Q: The binder covers a patch of a bacterial 8-oxo-dGTP diphosphatase where an acidic helix meets several strands and loops.

The target sequence is MKENISVVAGMLYKKGKFLIGRRLPDDLGGGYWEFPGGKREEKESSEHCLIRELNEELGIVVESFSFFTSYDYEHPDKIYDLCFYLVTGYKGSIIMNAHDKLEWVSIDDMKNYKLLPGESPLMKKLNEENFK

The starting binder is MGEGEQERRFRAAKRDGLALLEEYMKAPTKENAKRFLKKLRPILRRLNPLTTPKAKAAYKILFHLFKRIRRDPGMPQEEARAVTEKRKRELEAQ

This is the structural model for those sequences.
């Protein structure tokens, strides 16, 4: 039986663009771009995880968010339960605690970025819905 | 909070962080990685509210290490020791 890992990520959305960050080159998945987020802790709700991770990684206090989608992404040794929230309101200035670059990117321009493979189903859904 | 108090809290967190990194490097097993991460999180929480440049740099250094180990706590011990030692050197420079 493969290990299940719950991951929560925030899709900060502002003026038609989403915030993505590039993992450090010496990290696992280094050089790939991702929506900010991380592993859910034991006995932690997905909503609390979202708020905590965005505070840790970006220094912000999330105020407005809603569930967007979730799905499993299978890896040889693990199954990642990926949960994505749309984030439309926060306080504070974004700081770069976890990435070596942050960019606001429209859906149309996402094709120019090397996103983590596990985010491909998310991108398909975003393109099929009203986020074009 | 005044800068004097921030500097005091920074120095204490840095000292505790360096000691923790040394302890982990002695035996960076998967089991010890779990304990390491549990002990590192409170140190990160002590650094997070500090606004001085050194404290911000220390937070980033330790948070990068935290995420690296959390993503692969069972990495080979030689690799775990190397990534931790790199971050220790960076923290010492703060």
């Amino acid at each position: 039986m493969k290990e299940n890992i719950s991951v929560v990520a925030g899709m900060l959305y502002k003026k038609g663009k989403f915030l993505i960050g590039r993992r450090l080159p010496d990290d696992l998945g280094g050089g790939y771009w991702e929506f900010p987020g991380g592993k859910r802790e034991e006995k932690e709700s997905s909503e609390h995880c979202l708020i905590r991770e965005l505070n840790e990684e970006l220094g912000i206090v999330v105020e407005s968010f809603s569930f967007f989608t979730s799905y499993d992404y299978e890896h040889p040794d693990k199954i990642y339960d990926l949960c994505f929230y749309l984030v439309t309101g926060y306080k504070g200035s974004i700081i770069m605690n976890a990435h070596d670059k942050l960019e606001w990117v429209s859906i149309d321009d996402m094709k120019n970025y090397k996103l983590l493979p596990g985010e491909s189903p998310l991108m398909k859904k975003l393109n099929e819905e009203n986020f074009k | 909070m005044g800068e004097g108090e921030q500097e005091r809290r920074f120095r204490a967190a840095k000292r505790d962080g360096l000691a923790l990194l040394e302890e982990y490097m002695k035996a960076p097993t998967k089991e010890n990685a779990k304990r390491f991460l549990k002990k590192l999180r409170p140190i990160l929480r002590r650094l997070n509210p500090l606004t001085t440049p050194k404290a911000k740099a220390a937070y980033k250094i330790l948070f990068h290490l935290f995420k690296r180990i959390r993503r692969d706590p069972g990495m080979p011990q030689e690799e775990a020791r190397a990534v931790t030692e790199k971050r220790k050197r960076e923290l010492e420079a703060q």

How do they fit together?

A: Every structure and binding outcome here is a computer prediction, with nothing measured. The binder's third helix runs across the target's Glu53, Glu56 and Glu57 and the loops carrying Asp27 and Asn97. Its second helix reaches the target's Glu41 and Asn55, and its fourth reaches Asp26. Each step modifies the reference, the best design so far.

Q: Is changing arginine 41 to histidine, in the second helix, likely to make the binder stickier?

A: No, binding is likely unchanged, and the reference stays. Arg41 forms salt bridges with the target's Glu41 and Glu56 but sits near its positive Arg52. Histidine hydrogen bonds to the same glutamates, so reduced repulsion may offset reduced attraction.

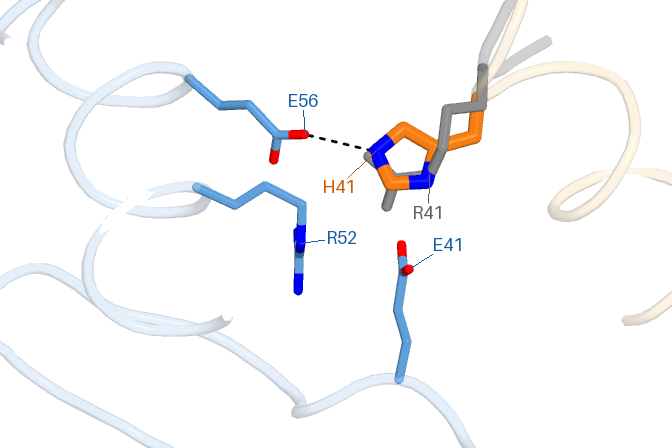
Arginine 41 to histidine near the target's Glu41, Arg52 and Glu56, with the old side chain gray, the new one orange and target residues blue. Only one of the repeated predictions is pictured each time, with dashes for its possible hydrogen bonds; only those that persist from model to model count as bonds in the text.

Q: What is the expected outcome of phenylalanine 63 to glutamate with lysine 67 to phenylalanine, both in the third helix?

A: Probably greatly diminished binding, so neither is kept. Phe63 rests against the target's Glu56, Glu57, Asn97 and Ala98, while Lys67 pairs with Glu57 and hydrogen bonds to the Gly37 backbone. The variant has no reliable placement. Adding an acid and removing a base beside target glutamates could both hurt.

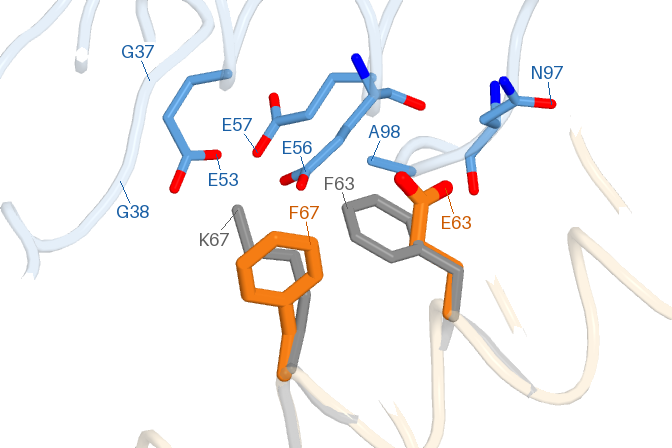
Phenylalanine 63 to glutamate and lysine 67 to phenylalanine, overlaid on the earlier pose, near the target's Gly37, Glu56 and Glu57.

Q: Any binding penalty from arginine 71 to tryptophan, further along that helix?

A: Yes, a predicted penalty, so arginine stays. It forms salt bridges with the target's Asp27 and Glu34 and lies against Leu28 and the like-charged Arg23. Tryptophan instead touches the target's Val7, Lys39 and Tyr80, which apparently cannot compensate for the lost charge pairing.

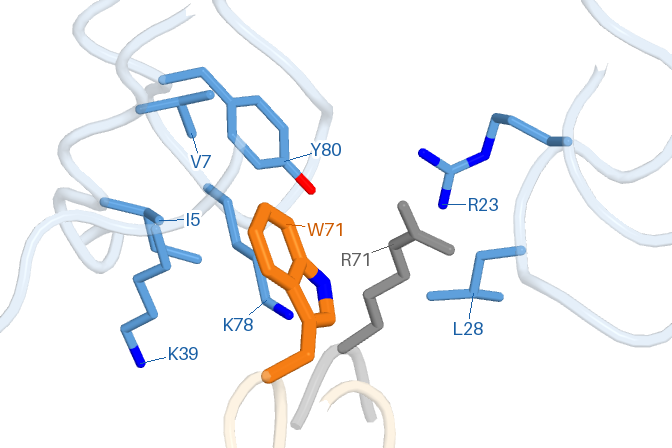
Arginine 71 to tryptophan near the target's Val7, Arg23, Lys39 and Tyr80.

Q: Does phenylalanine 63 to tyrosine with arginine 68 to isoleucine give a stronger binder, a weaker one or no change?

A: A much stronger predicted binder, and the new reference. Tyr63 keeps the ring's packing, and its hydroxyl adds hydrogen bonds to the target's Glu53 and Glu56. Ile68 lies against the target's Asp27, as arginine does, and the binder's Val83 now meets Asp26, although its Asn48 and Tyr59 lose hydrogen bonds. This step cannot divide the credit between the substitutions.

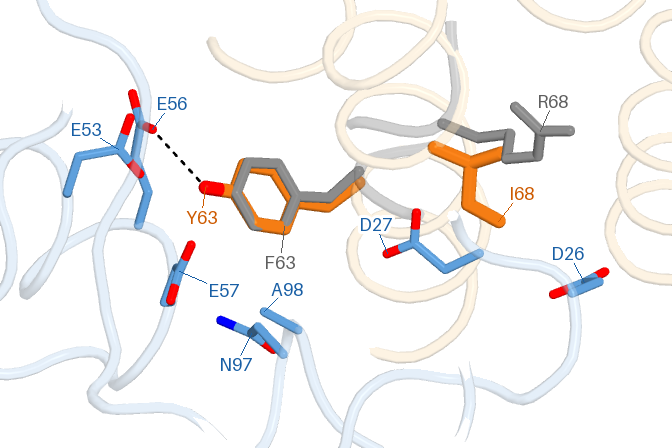
Phenylalanine 63 to tyrosine and arginine 68 to isoleucine near the target's Asp27, Glu53 and Glu56.

Q: How would you characterise tyrosine 63 to arginine with arginine 71 to histidine?

A: Severely impaired predicted binding, and both are dropped. No dependable pose emerges. Arginine might seem suited to the target's glutamates, but it replaces a well-seated ring, while the shorter, mostly neutral histidine is unlikely to preserve Arg71's salt bridges. Either could be responsible.

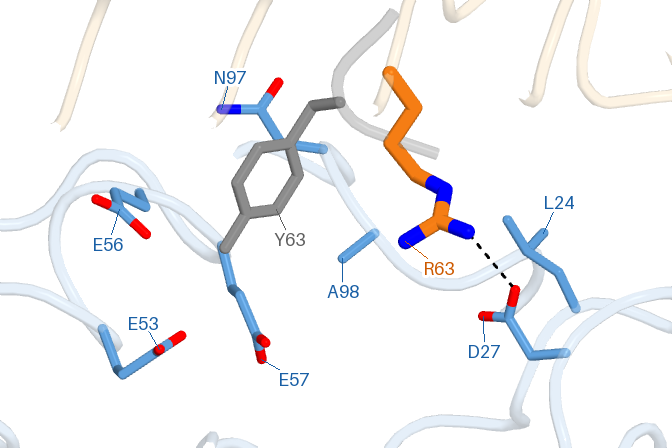
Tyrosine 63 to arginine near the target's Glu53, Glu56, Glu57 and Asn97.

Q: Is arginine 71 to glutamine likely to make the binder stickier?

A: No, likely far less sticky, so the reference holds. The binder's position becomes uncertain. Glutamine can hydrogen bond, but presumably lacks the charge and reach to engage the target's Asp27 and Glu34 as arginine does.

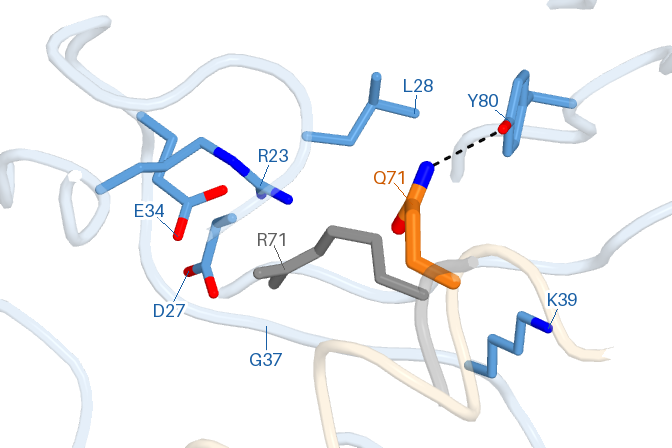
Arginine 71 to glutamine near the target's Arg23, Asp27 and Glu34.

Q: What should we expect from the neighbouring arginine 70 to histidine?

A: Probably unchanged binding, and it is not adopted. Histidine still touches the target's Lys39 and hydrogen bonds to it through the binder's backbone. Arginine's bond to the Lys39 backbone and its salt bridge with Glu53 disappear, but so does its proximity to Arg52. This charge seems dispensable.

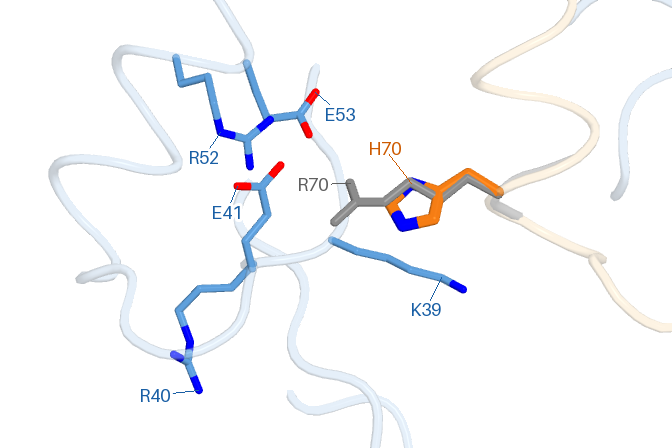
Arginine 70 to histidine near the target's Lys39, Arg52 and Glu53.

Q: Any penalty from lysine 60 to glutamate with tyrosine 63 to leucine, both in the third helix?

A: Yes, a large predicted penalty, and neither carries forward. Glu60 still touches the target's Asn97 but loses lysine's hydrogen bond to the Met96 backbone. Leu63 retains contact with the target's Glu56 and Asn97, but gives up Glu57, Ala98 and tyrosine's hydrogen bonds. The binder's Lys67 also lets go of the target's Gly37. Several losses plausibly add up.

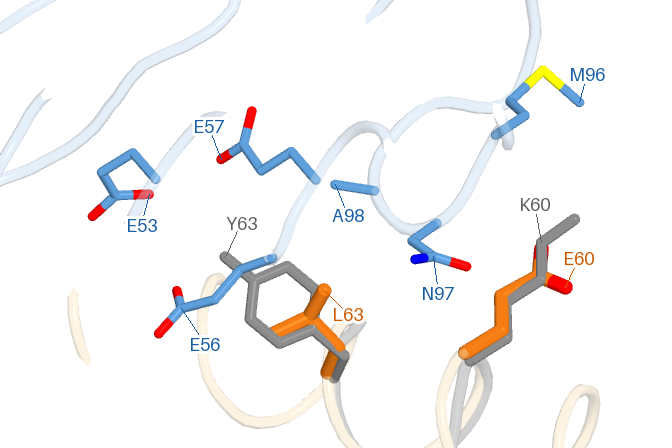
Lysine 60 to glutamate and tyrosine 63 to leucine near the target's Glu56, Met96 and Asn97.

Q: Stronger, weaker or no change for arginine 41 to lysine with tyrosine 63 to proline?

A: A much weaker predicted binder with no trustworthy pose, so both are discarded. Lysine preserves the charge facing the target's Glu41 and Glu56. Proline removes the aromatic ring and tends to disrupt helices, making it the likelier cause, though it is not tested alone.

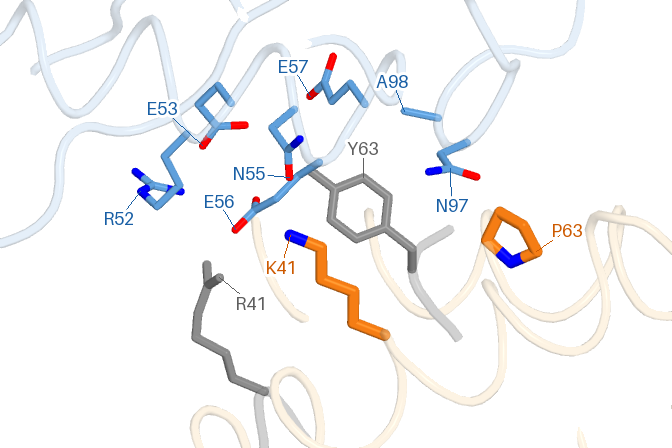
Arginine 41 to lysine and tyrosine 63 to proline near the target's Arg52, Glu56 and Asn97.

Q: Characterise the outcome of lysine 67 to arginine with arginine 71 to glutamate.

A: Badly impaired predicted binding, leaving the reference in place. Arg67 takes over the salt bridges to the target's Asp27 and Glu34 and keeps Glu57, but loses Gly37 and Glu53. Glu71 pairs with the target's Arg23. Meanwhile the binder's Lys60 and His64 lose hydrogen bonds to the target's Met96 and Asn97. New charge pairs apparently do not replace the original arrangement.

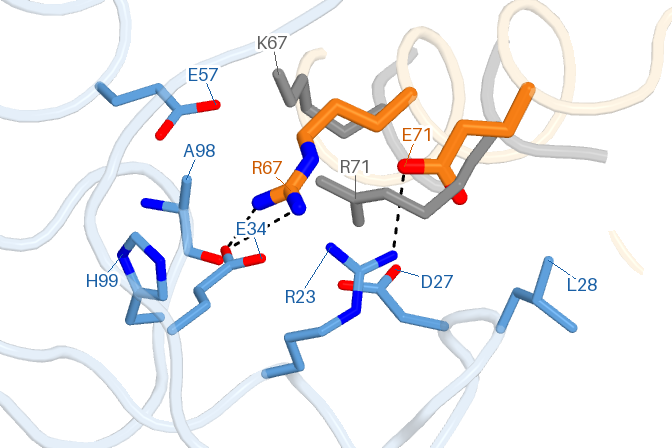
Lysine 67 to arginine and arginine 71 to glutamate near the target's Arg23, Asp27, Glu34 and Glu57.

Q: Is arginine 71 to lysine likely to make it stickier?

A: No, likely much less sticky, and arginine remains. The variant cannot be placed with confidence despite keeping the charge. This suggests that the target's Asp27 and Glu34 favor arginine's broad guanidinium group, which can hydrogen bond in several directions.

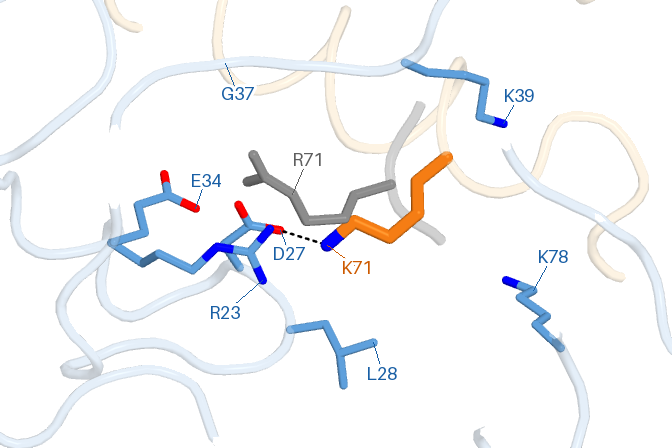
Arginine 71 to lysine near the target's Arg23, Asp27 and Glu34.

Q: What is the expected outcome of arginine 71 to methionine with arginine 87 to lysine, in the fourth helix?

A: Probably sharply diminished binding, so neither is retained. Lys87 preserves the salt bridge to the target's Asp26. Met71 abandons arginine's partners for the target's Ile5, and the binder's His64 loses its bond to Asn97. The contacts point toward position 71, without proving it.

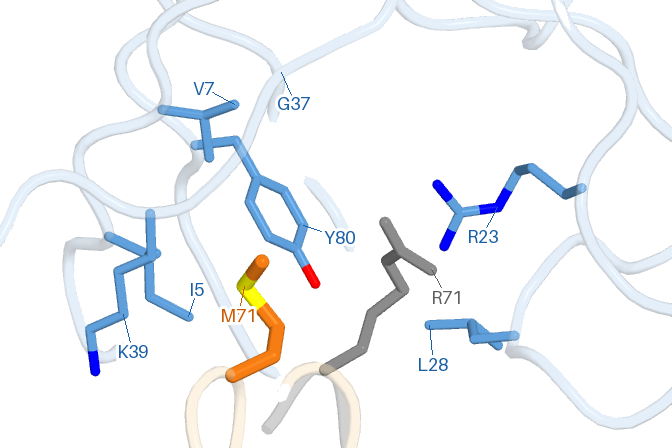
Arginine 71 to methionine near the target's Ile5, Arg23 and Leu28.

Q: Any penalty from asparagine 48 to glutamine, in the second helix?

A: None; it is a predicted bonus and becomes the reference. Asn48 only grazes the target's Asn55, whereas glutamine hydrogen bonds to both its side chain and its backbone. The extra methylene seems to bring the amide within reach.

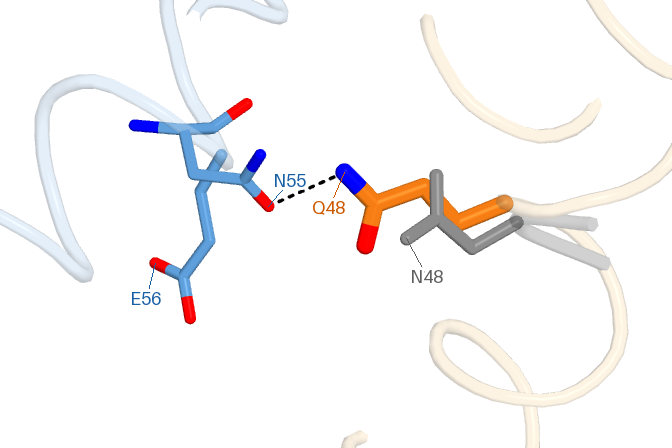
Asparagine 48 to glutamine near the target's Asn55 and Glu56.

Q: Where does isoleucine 68 to arginine belong: stronger, weaker or no change?

A: Weaker, by prediction, so isoleucine stays. Arginine still lies against the target's Asp27 and adds a hydrogen bond to the Asp26 backbone. However, the binder's Val83 loses touch with Asp26, and its Tyr63 with Asn97. Compact isoleucine may let the surrounding surfaces sit closer, and this reversal suggests it contributes to the earlier paired gain.

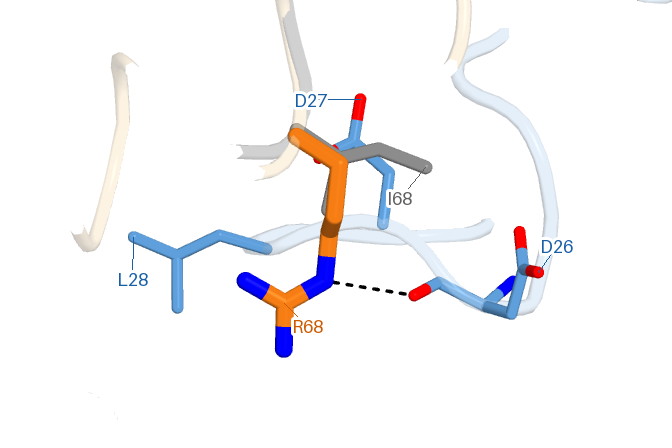
Isoleucine 68 to arginine near the target's Asp26, Asp27 and Leu28.

Q: How would you characterise leucine 44 to threonine, in the second helix, with arginine 70 to glutamine?

A: Improved predicted binding, and both enter the reference. Neither residue at position 44 makes lasting contact with the target. Gln70 still rests on the target's Lys39, shedding a backbone hydrogen bond, salt bridges to Glu41 and Glu53, and the like-charge approach to Arg52. Yet the binder's Arg45 now nears that same Arg52. The contacts do not explain the gain, and neither substitution can claim it alone.

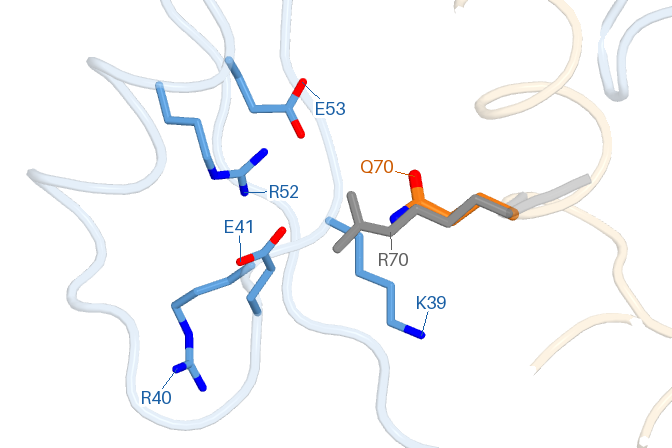
Arginine 70 to glutamine near the target's Lys39, Glu41, Arg52 and Glu53.

Q: Is glutamine 70 to glutamate with arginine 71 to tyrosine likely to make the binder stickier?

A: No, likely far less sticky, and both are set aside. Glu70 keeps touching the target's Lys39 but brings negative charge near Glu41 and Glu53. Tyr71 trades arginine's salt bridges for contact with the target's Tyr80 and a hydrogen bond to the Lys39 backbone. Repulsion and lost anchoring may both contribute.

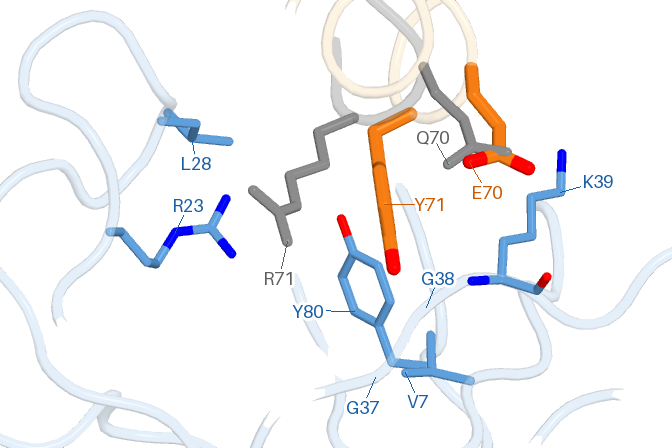
Glutamine 70 to glutamate and arginine 71 to tyrosine near the target's Arg23, Lys39 and Tyr80.

Q: What is expected from glutamine 48 to glutamate?

A: Probably diminished binding, so glutamine remains. Glutamate only brushes the target's Asn55, and the hydrogen bonds vanish. It has the same length but no amide to donate a hydrogen bond, which suggests that reach alone is insufficient.

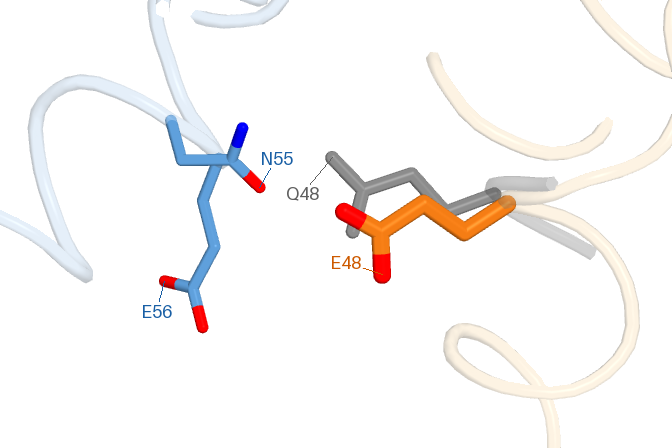
Glutamine 48 to glutamate near the target's Asn55 and Glu56.

Q: Any penalty from lysine 60 to tyrosine?

A: Yes, a predicted penalty, and lysine is kept. Tyrosine lies against the target's Met96 and Asn97 and hydrogen bonds to the His99 backbone, but forfeits the bond to the Met96 backbone. Lysine's flexible, charged tip may suit this loop better.

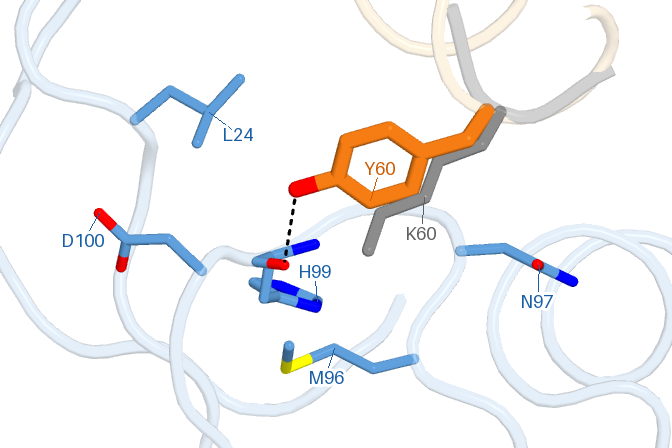
Lysine 60 to tyrosine near the target's Met96, Asn97 and His99.

Q: Stronger, weaker or no change for tyrosine 59 to glycine, in the third helix, with arginine 71 to isoleucine?

A: A far weaker predicted binder, so the reference stands. Glycine loses tyrosine's hydrogen bond to the target's Glu56 backbone and most of its contact with Asn97, and may loosen the helix. Ile71 touches the target's Ile5 in place of arginine's partners. Both could be costly.

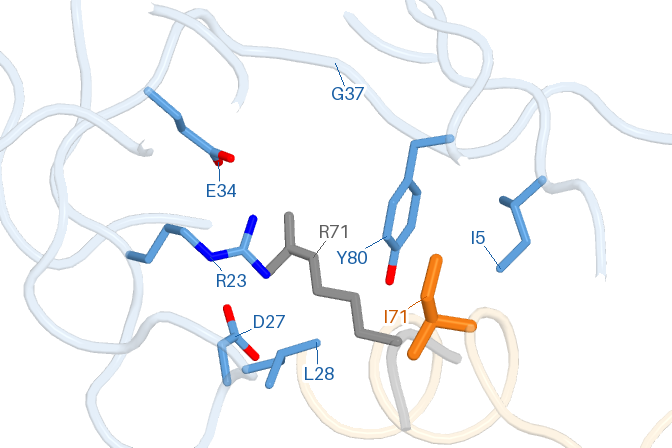
Arginine 71 to isoleucine near the target's Ile5, Asp27 and Glu34.

Q: Which design comes out best?

A: The one carrying Thr44, Gln48, Tyr63, Ile68 and Gln70. It has a confidently modelled interface and is predicted to bind far better than the start.

Its sequence is MGEGEQERRFRAAKRDGLALLEEYMKAPTKENAKRFLKKLRPITRRLQPLTTPKAKAAYKILYHLFKIIQRDPGMPQEEARAVTEKRKRELEAQ

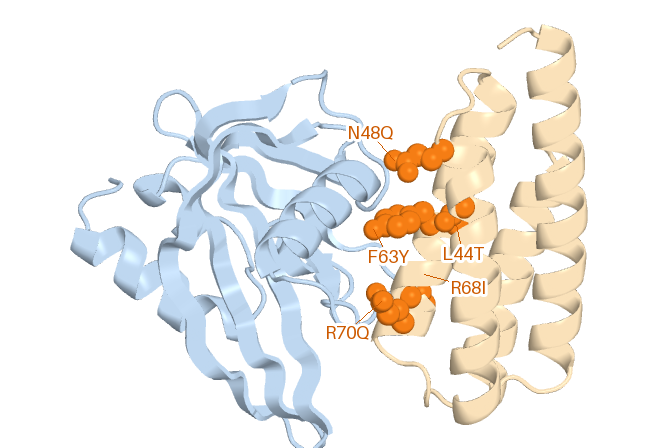
The final complex, with the target pale blue, the binder pale orange and side chains that differ from the start as orange spheres.

Q: What does this target want from a binder?

A: The predictions favor a third helix anchored by Arg71, facing the target's Asp27 and Glu34, and by an aromatic ring at position 63, with tyrosine adding hydrogen bonds to Glu53 and Glu56. They also favor lysine at 60, compact isoleucine at 68, and glutamine at 48 to reach the target's Asn55. The binder's Tyr59, His64, Lys67, Lys86 and Arg87 make supporting contacts, though none is tested alone. Positions 41 and 70 tolerate polar replacements for arginine.

The predictions argue against replacing Arg71, even with lysine, or removing the ring at 63. Every variant that adds a glutamate to this interface also fares worse, though most carry a second substitution.